The target is a bacterial haloacid dehalogenase.

Target sequence: MPTALLSDFSRVLLRPKDRKYTGGLNALHKRLLAELKGTYQILDYYELNDELLDFYKSLKAKYPVNLFTTDIIQNHPEIRARLKPVFDYIFAANDLGLSKKDPQAYIFIANKLHLDPHEIVYVDDQLTNVEAANKAGLTAFQYDNDNQEMIAKIKALLSPKP

Starting binder sequence: SIAKELVEEFAKKYIPSLESAKKLVKIMYKKVKKKLKKNPDDKLLQNVYNDFKYMYELKDYLTKKDFENFLNQLKELVSQ

Backbone model:
Amino acid sequence: MPTALLSDFSRVLLRPKDRKYTGGLNALHKRLLAELKGTYQILDYYELNDELLDFYKSLKAKYPVNLFTTDIIQNHPEIRARLKPVFDYIFAANDLGLSKKDPQAYIFIANKLHLDPHEIVYVDDQLTNVEAANKAGLTAFQYDNDNQEMIAKIKALLSPKP
Amino acid sequence: SIAKELVEEFAKKYIPSLESAKKLVKIMYKKVKKKLKKNPDDKLLQNVYNDFKYMYELKDYLTKKDFENFLNQLKELVSQ
């Protein structure tokens, strides 16, 4: 039975408010910094998945909860403030020289957490990342914008260590 | 605390100009990263690292006001 949660960030916990934008969240952030400069308010352009974040926070009494992302936008001060009470560690693939499409990235993270891969539930919006995590031995699910379905799946799988 | 000492060094050396702030952030980011490598379980140091990493990686996109706000944010973080 899994005993820990690992979650992706982009398009799971943070998405652009512009639903027609399909590019990278970090690329949009850099563009807005350049275009708007000191008038840029990040939460005018992005929204946090508060329901899923609140659920993750509720897990912390019994389970390790960690974040696996790619780049830097999660480190924005306003976003950091929301993430600090939820996550124990943030693993950024670019900082660690990892690829989220490589099963070895998930083995690396499991080792850093002193966990076997099968103890970890992983959530990501990209199927290729989910497949890599499953190949590494994690129990991974694709997030498809249904918070209640994802919460139910996570609850069904997590069990405190005896 | 290691994090408090590093933030105090940053505050002491801080000069309110965009180019000086960018240069100092680069120096301090490297120092914080090295200290965190030696102290990987230090949560406050991890938080300080993440904040410096943001400023360092985006330094050429940020304004003088962003660096001023960053200084105040770090002082608040380590005062608790």
């Amino acid at each position: 039975m899994p005993t820990a949660l690992l979650s992706d960030f982009s398009r799971v916990l943070l998405r652009p408010k512009d639903r027609k934008y399909t590019g990278g969240l970090n690329a949009l952030h850099k563009r807005l910094l350049a275009e708007l400069k000191g008038t840029y308010q990040i939460l005018d352009y992005y929204e946090l998945n508060d329901e899923l974040l609140d659920f993750y926070k509720s897990l912390k009494a019994k389970y390790p909860v960690n974040l696996f992302t790619t780049d830097i936008i999660q480190n924005h001060p306003e976003i950091r403030a929301r993430l600090k009470p939820v996550f124990d560690y943030i693993f950024a693939a670019n900082d660690l020289g990892l690829s989220k499409k490589d099963p070895q990235a998930y083995i690396f993270i499991a080792n850093k957490l002193h966990l076997d891969p099968h103890e970890i539930v992983y959530v990501d919006d990209q199927l290729t990342n989910v497949e890599a995590a499953n190949k590494a031995g994690l129990t991974a699910f694709q997030y498809d914008n249904d918070n209640q379905e994802m919460i139910a799946k996570i609850k069904a799988l997590l069990s405190p260590k005896p | 605390s290691i994090a408090k000492e590093l933030v105090e060094e940053f505050a002491k050396k801080y000069i309110p100009s965009l180019e000086s702030a960018k240069k100092l952030v680069k120096i301090m980011y490297k120092k914080v990263k090295k200290k965190l490598k030696k102290n990987p379980d230090d949560k406050l140091l991890q938080n300080v690292y993440n904040d410096f990493k943001y400023m360092y990686e985006l330094k050429d996109y940020l304004t003088k006001k962003d660096f001023e706000n960053f200084l105040n944010q770090l002082k608040e973080l380590v005062s608790q």

Every structure and binding outcome here is predicted from a modeled interface, not measured.

Round 1 makes two replacements in helix 3 of the binder, D to S at position 51 and Y to S at position 54. The predicted affinity they confer falls far below that of the starting design, which remains the baseline. In that design, binder D51 forms a salt bridge with target R80, while binder Y54 hydrogen bonds to target H29 and rests against I72, N75, H76 and P77. The variant cannot be placed reliably on the target. Serine offers neither a charge nor a broad ring, so either loss could be responsible.

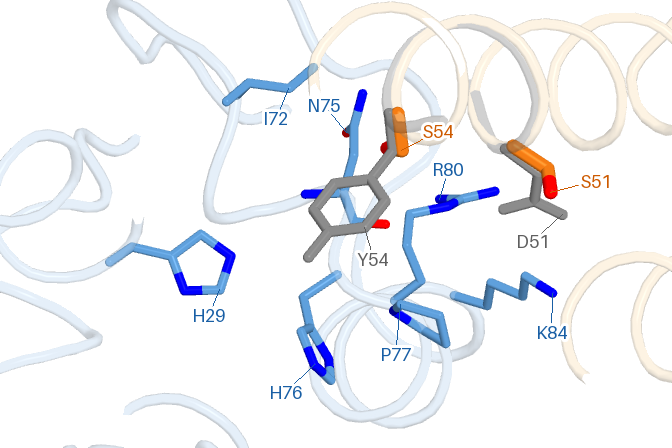
Y to S at position 54 and D to S at position 51, overlaid on the earlier pose, with old side chains gray, new ones orange and target residues, including H29, I72 and R80, blue. In every panel, a dashed line is a polar contact in that particular model; the discussion ignores those that don't recur across predictions.

Round 2 combines L to Y at position 36, in helix 2, with N to L at position 69, in helix 4. Compared with the baseline, the pair produces tighter predicted binding. Position 36 has no lasting contact with the target before or after, but the new L69 reaches target P77, whose nonpolar ring plausibly suits leucine. Elsewhere, binder D41, Q46 and D51 gain hydrogen bonds to target Y89, the I90 backbone and N75, respectively, while binder Y54 loses touch with P77. Both replacements are carried forward.

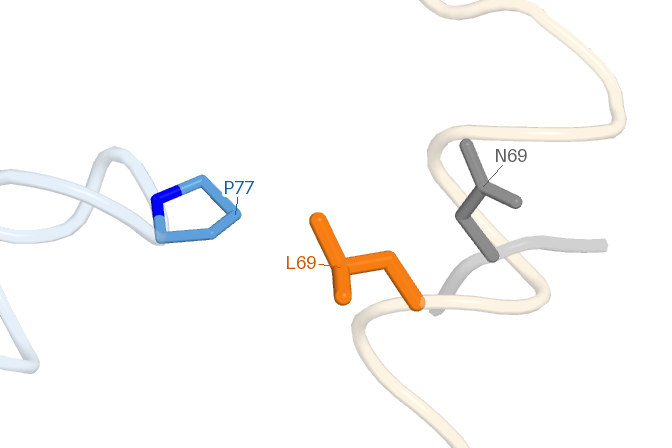
N to L at position 69, beside target P77.

Round 3 tries L to Y at position 58, in helix 3, and Y to M at position 61, in the following loop. Predicted affinity drops sharply. In the baseline, binder L58 lies against target K30, L33 and I72, and binder Y61 against target L33 and A34. No dependable arrangement emerges for the variant. A larger, more polar group at 58 or the missing ring at 61 may spoil the fit to this largely nonpolar patch.

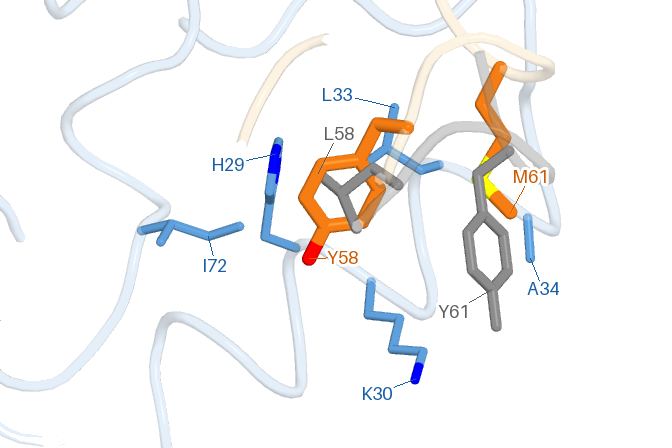
L to Y at position 58 and Y to M at position 61, near target K30, L33, A34 and I72.

Round 4 builds a variant with K to Y at position 53 and E to L at position 57, in helix 3, plus T to S at position 63, in the loop. It is predicted to be a much weaker binder than the baseline. Binder Y53 still touches target I72 and D95, but cannot form lysine's salt bridge to D95. Binder L57 removes a charge clash with target D71, yet only grazes I72, where glutamate fits closely. Position 63 brushes target G38 either way. The lost salt bridge is a likely cost, as is a lost hydrogen bond between binder D51 and target N75.

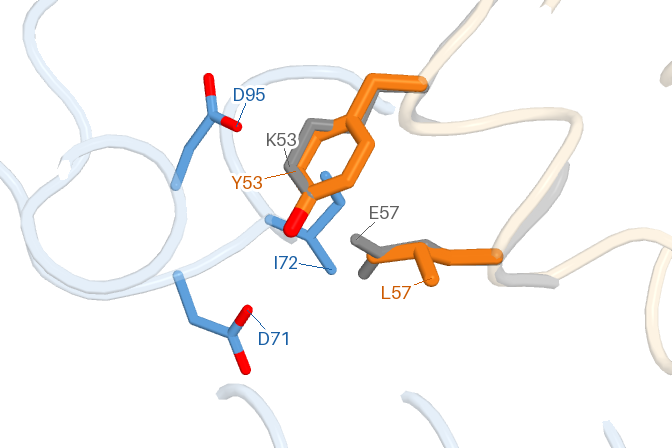
K to Y at position 53 and E to L at position 57, with target D71, I72 and D95.

Round 5 alters helix 4 with K to E at position 64, F to M at position 70 and Q to M at position 73. The modeled affinity they confer exceeds that of the baseline. Position 64 stays clear of the target, and binder M70 keeps phenylalanine's contact with target P77. Binder M73 touches both P77 and R80 of the target, where glutamine reaches only P77. A flexible, nonpolar side chain may cover this surface better, although its contribution is not isolated. All three replacements enter the baseline.

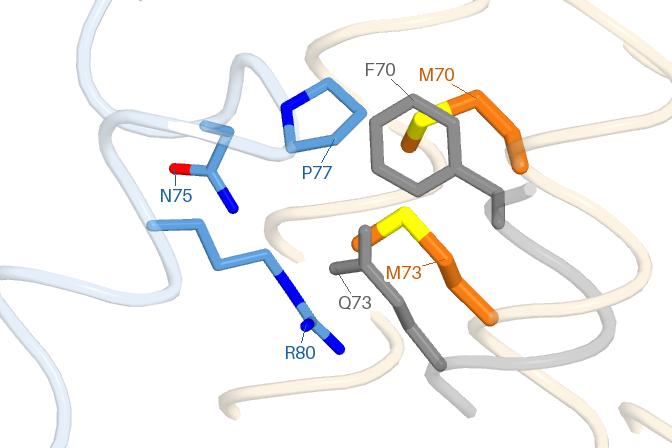
Q to M at position 73 and F to M at position 70, with target N75, P77 and R80.

Round 6 introduces K to E at position 53, Y to G at position 54 and Y to D at position 61. Together they produce far looser predicted binding than the baseline, with no trustworthy model of the complex. Glutamate would put a negative charge near target D95, lysine's former partner. Glycine removes the ring that meets target I72, N75 and H76, and may loosen helix 3. Aspartate seems a poor substitute for tyrosine against target L33.

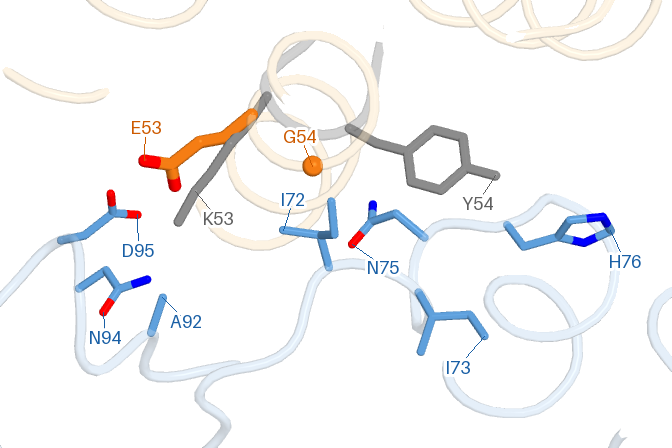
Y to G at position 54 and K to E at position 53, overlaid on the earlier pose near target I72, N75, H76 and D95.

Round 7 pairs E to P at position 57 with L to F at position 58. Predicted affinity goes down steeply. Binder F58 adds target H29 and I72 to leucine's contacts with K30 and L33, but binder P57 scarcely reaches I72. Binder D51 also loses its hydrogen bond to target N75, and binder L62 parts from target L33. Proline lacks the backbone hydrogen that a helix relies on, so it may distort helix 3, though the bulkier ring could also displace its neighbors.

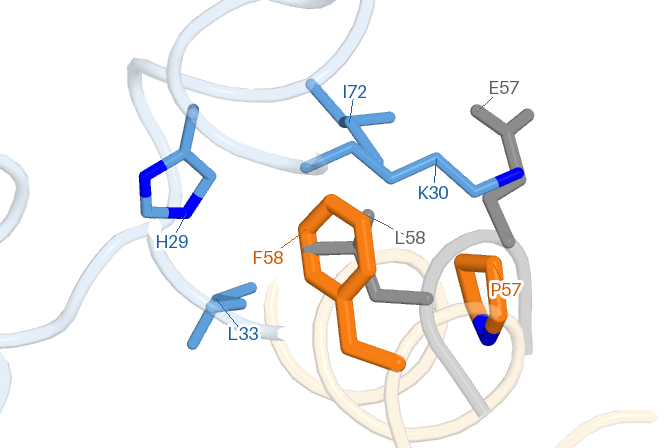
L to F at position 58 and E to P at position 57, with target H29, K30, L33 and I72.

The round 8 variant carries L to I at position 58 and M to I at position 70. It is computed to bind much more weakly than the baseline. Binder I58 keeps target K30 but loses L33, binder I70 only skims target P77, and binder L62 again leaves target L33. Isoleucine is nonpolar like the residues it replaces, but branches next to the backbone, which suggests that shape and reach matter here.

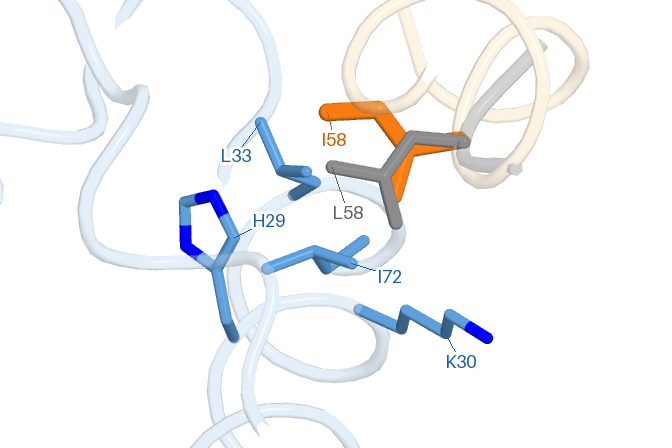
L to I at position 58, with target H29, K30, L33 and I72.

Round 9 brings S to E at position 17, in a loop, I to K at position 27, in helix 2, and K to E at position 65, in helix 4. Their predicted affinity surpasses that of the baseline. None of these positions holds a persistent contact with the target before or after, so the contacts do not explain the gain. All three are carried forward.

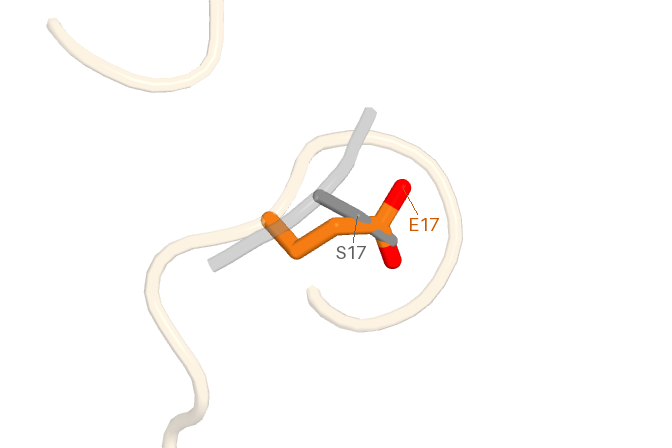
S to E at position 17, with no target residue near enough to be drawn.

Round 10 tests Y to F at position 54 with Y to K at position 61. Relative to the new baseline, they produce much looser modeled binding, and the binder's placement becomes uncertain. Phenylalanine keeps the ring but lacks the hydroxyl for a hydrogen bond to target H29. Lysine exchanges a ring lying on target K30 and L33 for a positive charge that K30 could repel. Because both change together, the hydroxyl's own value remains unknown.

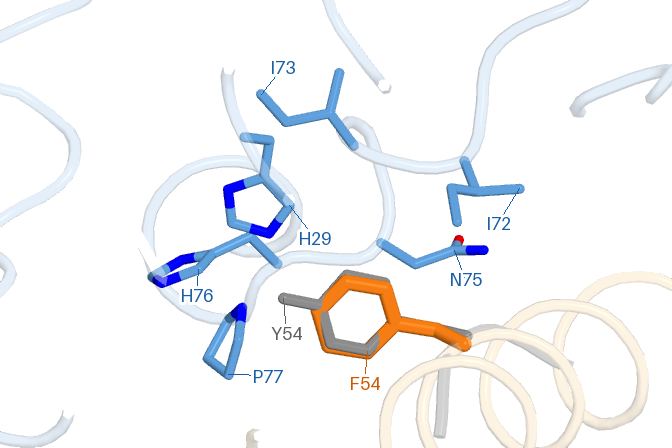
Y to F at position 54, among target H29, I72, N75 and H76.

Round 11 makes D to N at position 51 and Y to H at position 54. Predicted affinity falls a long way, and no convincing bound structure results. Baseline D51 both hydrogen bonds to target N75 and pairs with the charge of target R80, and neutral asparagine could do only the former. Histidine is shorter than tyrosine and may be unable to span the target surface from I72 to H29.

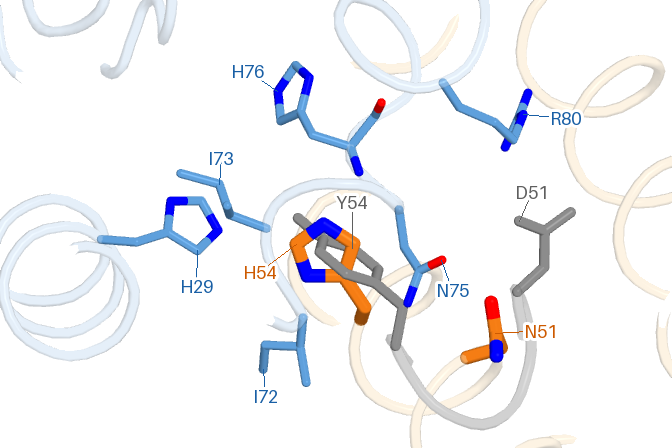
Y to H at position 54 and D to N at position 51, with target H29, I72, N75 and R80.

Round 12 starts from the baseline with K to H at position 43 and K to Y at position 53, in helix 3, and L to E at position 62, in the loop. The variant is expected to be the weaker binder by far, and its position on the target is unresolved. Binder K43 and K53 form salt bridges with target D88 and D95, respectively, which neither replacement is likely to sustain. Glutamate at 62 also puts a charge where leucine meets the nonpolar target L33.

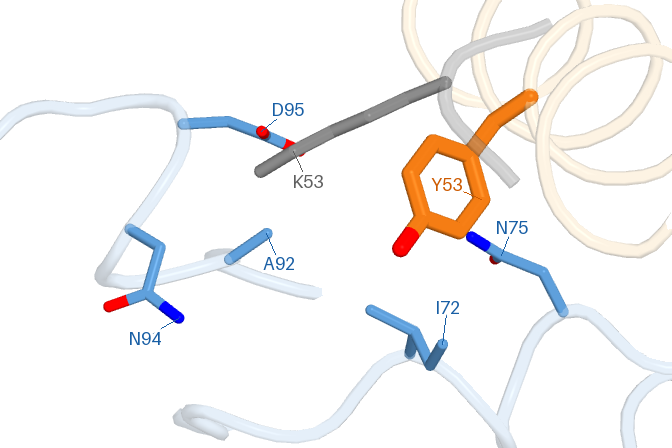
K to Y at position 53, near target I72, N94 and D95.

Round 13 joins D to E at position 41, in the loop before helix 3, with Y to F at position 54 and Y to Q at position 61. The computed affinity they confer trails that of the baseline by a wide margin, with no reliable binding geometry. Binder D41 makes only glancing contact with target Y89, so suspicion falls more on the tyrosine replacements, which remove the hydroxyl facing target H29 and the ring covering target K30 and L33.

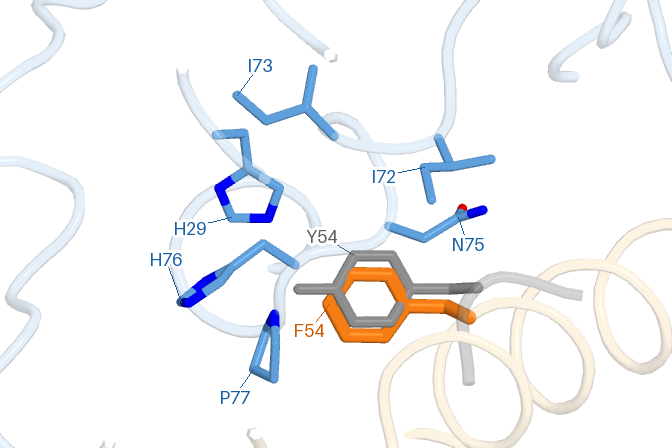
Y to F at position 54, with target H29, I72, H76 and P77.

Round 14 uses L to A at position 58 and Y to F at position 61. Against the baseline, these produce far looser predicted binding, and the model settles on no clear complex. Alanine is probably too short to fill leucine's place among target K30, L33 and I72. Phenylalanine preserves the ring at 61 and looks the milder change, but it is not tested alone.

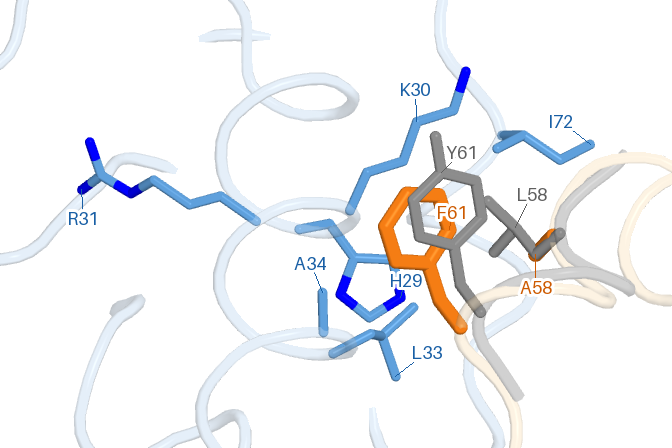
Y to F at position 61 and L to A at position 58, overlaid on the earlier pose near target K30, L33 and I72.

Round 15 combines L to F at position 58 with two helix 4 replacements, D to Y at position 66 and L to Y at position 77. Predicted affinity goes down greatly. Yet binder F58 adds contact with target H29. Binder Y66 trades a faint touch on target L33 for a hydrogen bond to H76 and contact with P77, and binder Y77 settles against target K84, which leucine hardly reaches. Binder E57 even gains a salt bridge to target K30, while binder K53 loses its hydrogen bond to target N94. These contacts do not readily explain so large a decline, and the baseline stands.

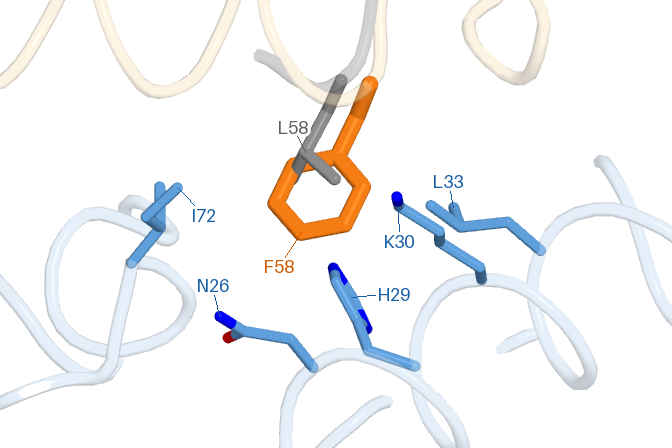
L to F at position 58, with target N26, H29, K30, L33 and I72.

The best design overall is the round 9 variant, which also carries the replacements from rounds 2 and 5 and is predicted to bind far more tightly than the start.

Final binder sequence: SIAKELVEEFAKKYIPELESAKKLVKKMYKKVKKKYKKNPDDKLLQNVYNDFKYMYELKDYLTEEDFELMLNMLKELVSQ

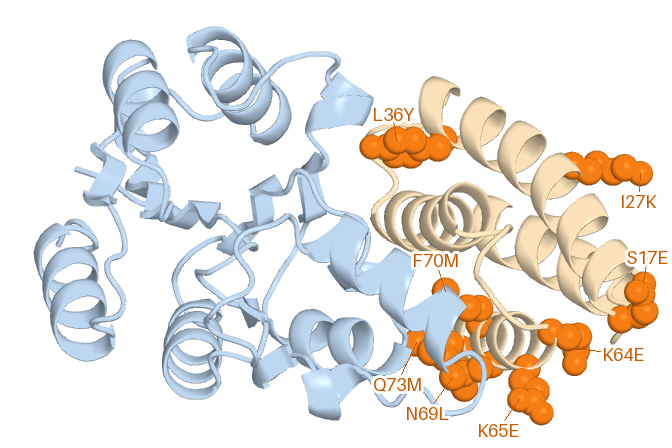
The whole final complex, with the target pale blue, the binder pale orange and side chains that differ from the start shown as orange spheres.

Against this target, the predictions favor a helix 3 with complementary charges: lysines at binder positions 43 and 53 for target D88 and D95, and aspartate at 51 for target R80 and N75. Binder Q46 and Y49 add hydrogen bonds to the target's I90 backbone and D95. Tyrosine is favored at 54, reaching target H29 while covering I72, N75 and H76. Binder L58, Y61 and L62 supply nonpolar surface around target L33. In helix 4, the favored side chains are leucine at 69 and methionine at 70 and 73, gathered around target P77.

The predictions disfavor variants that remove those salt bridges, replace the tyrosine at 54 or 61, put proline in helix 3, or exchange L58 for something larger, smaller or differently branched. Since these replacements all come in groups, the preference at any single position remains an inference.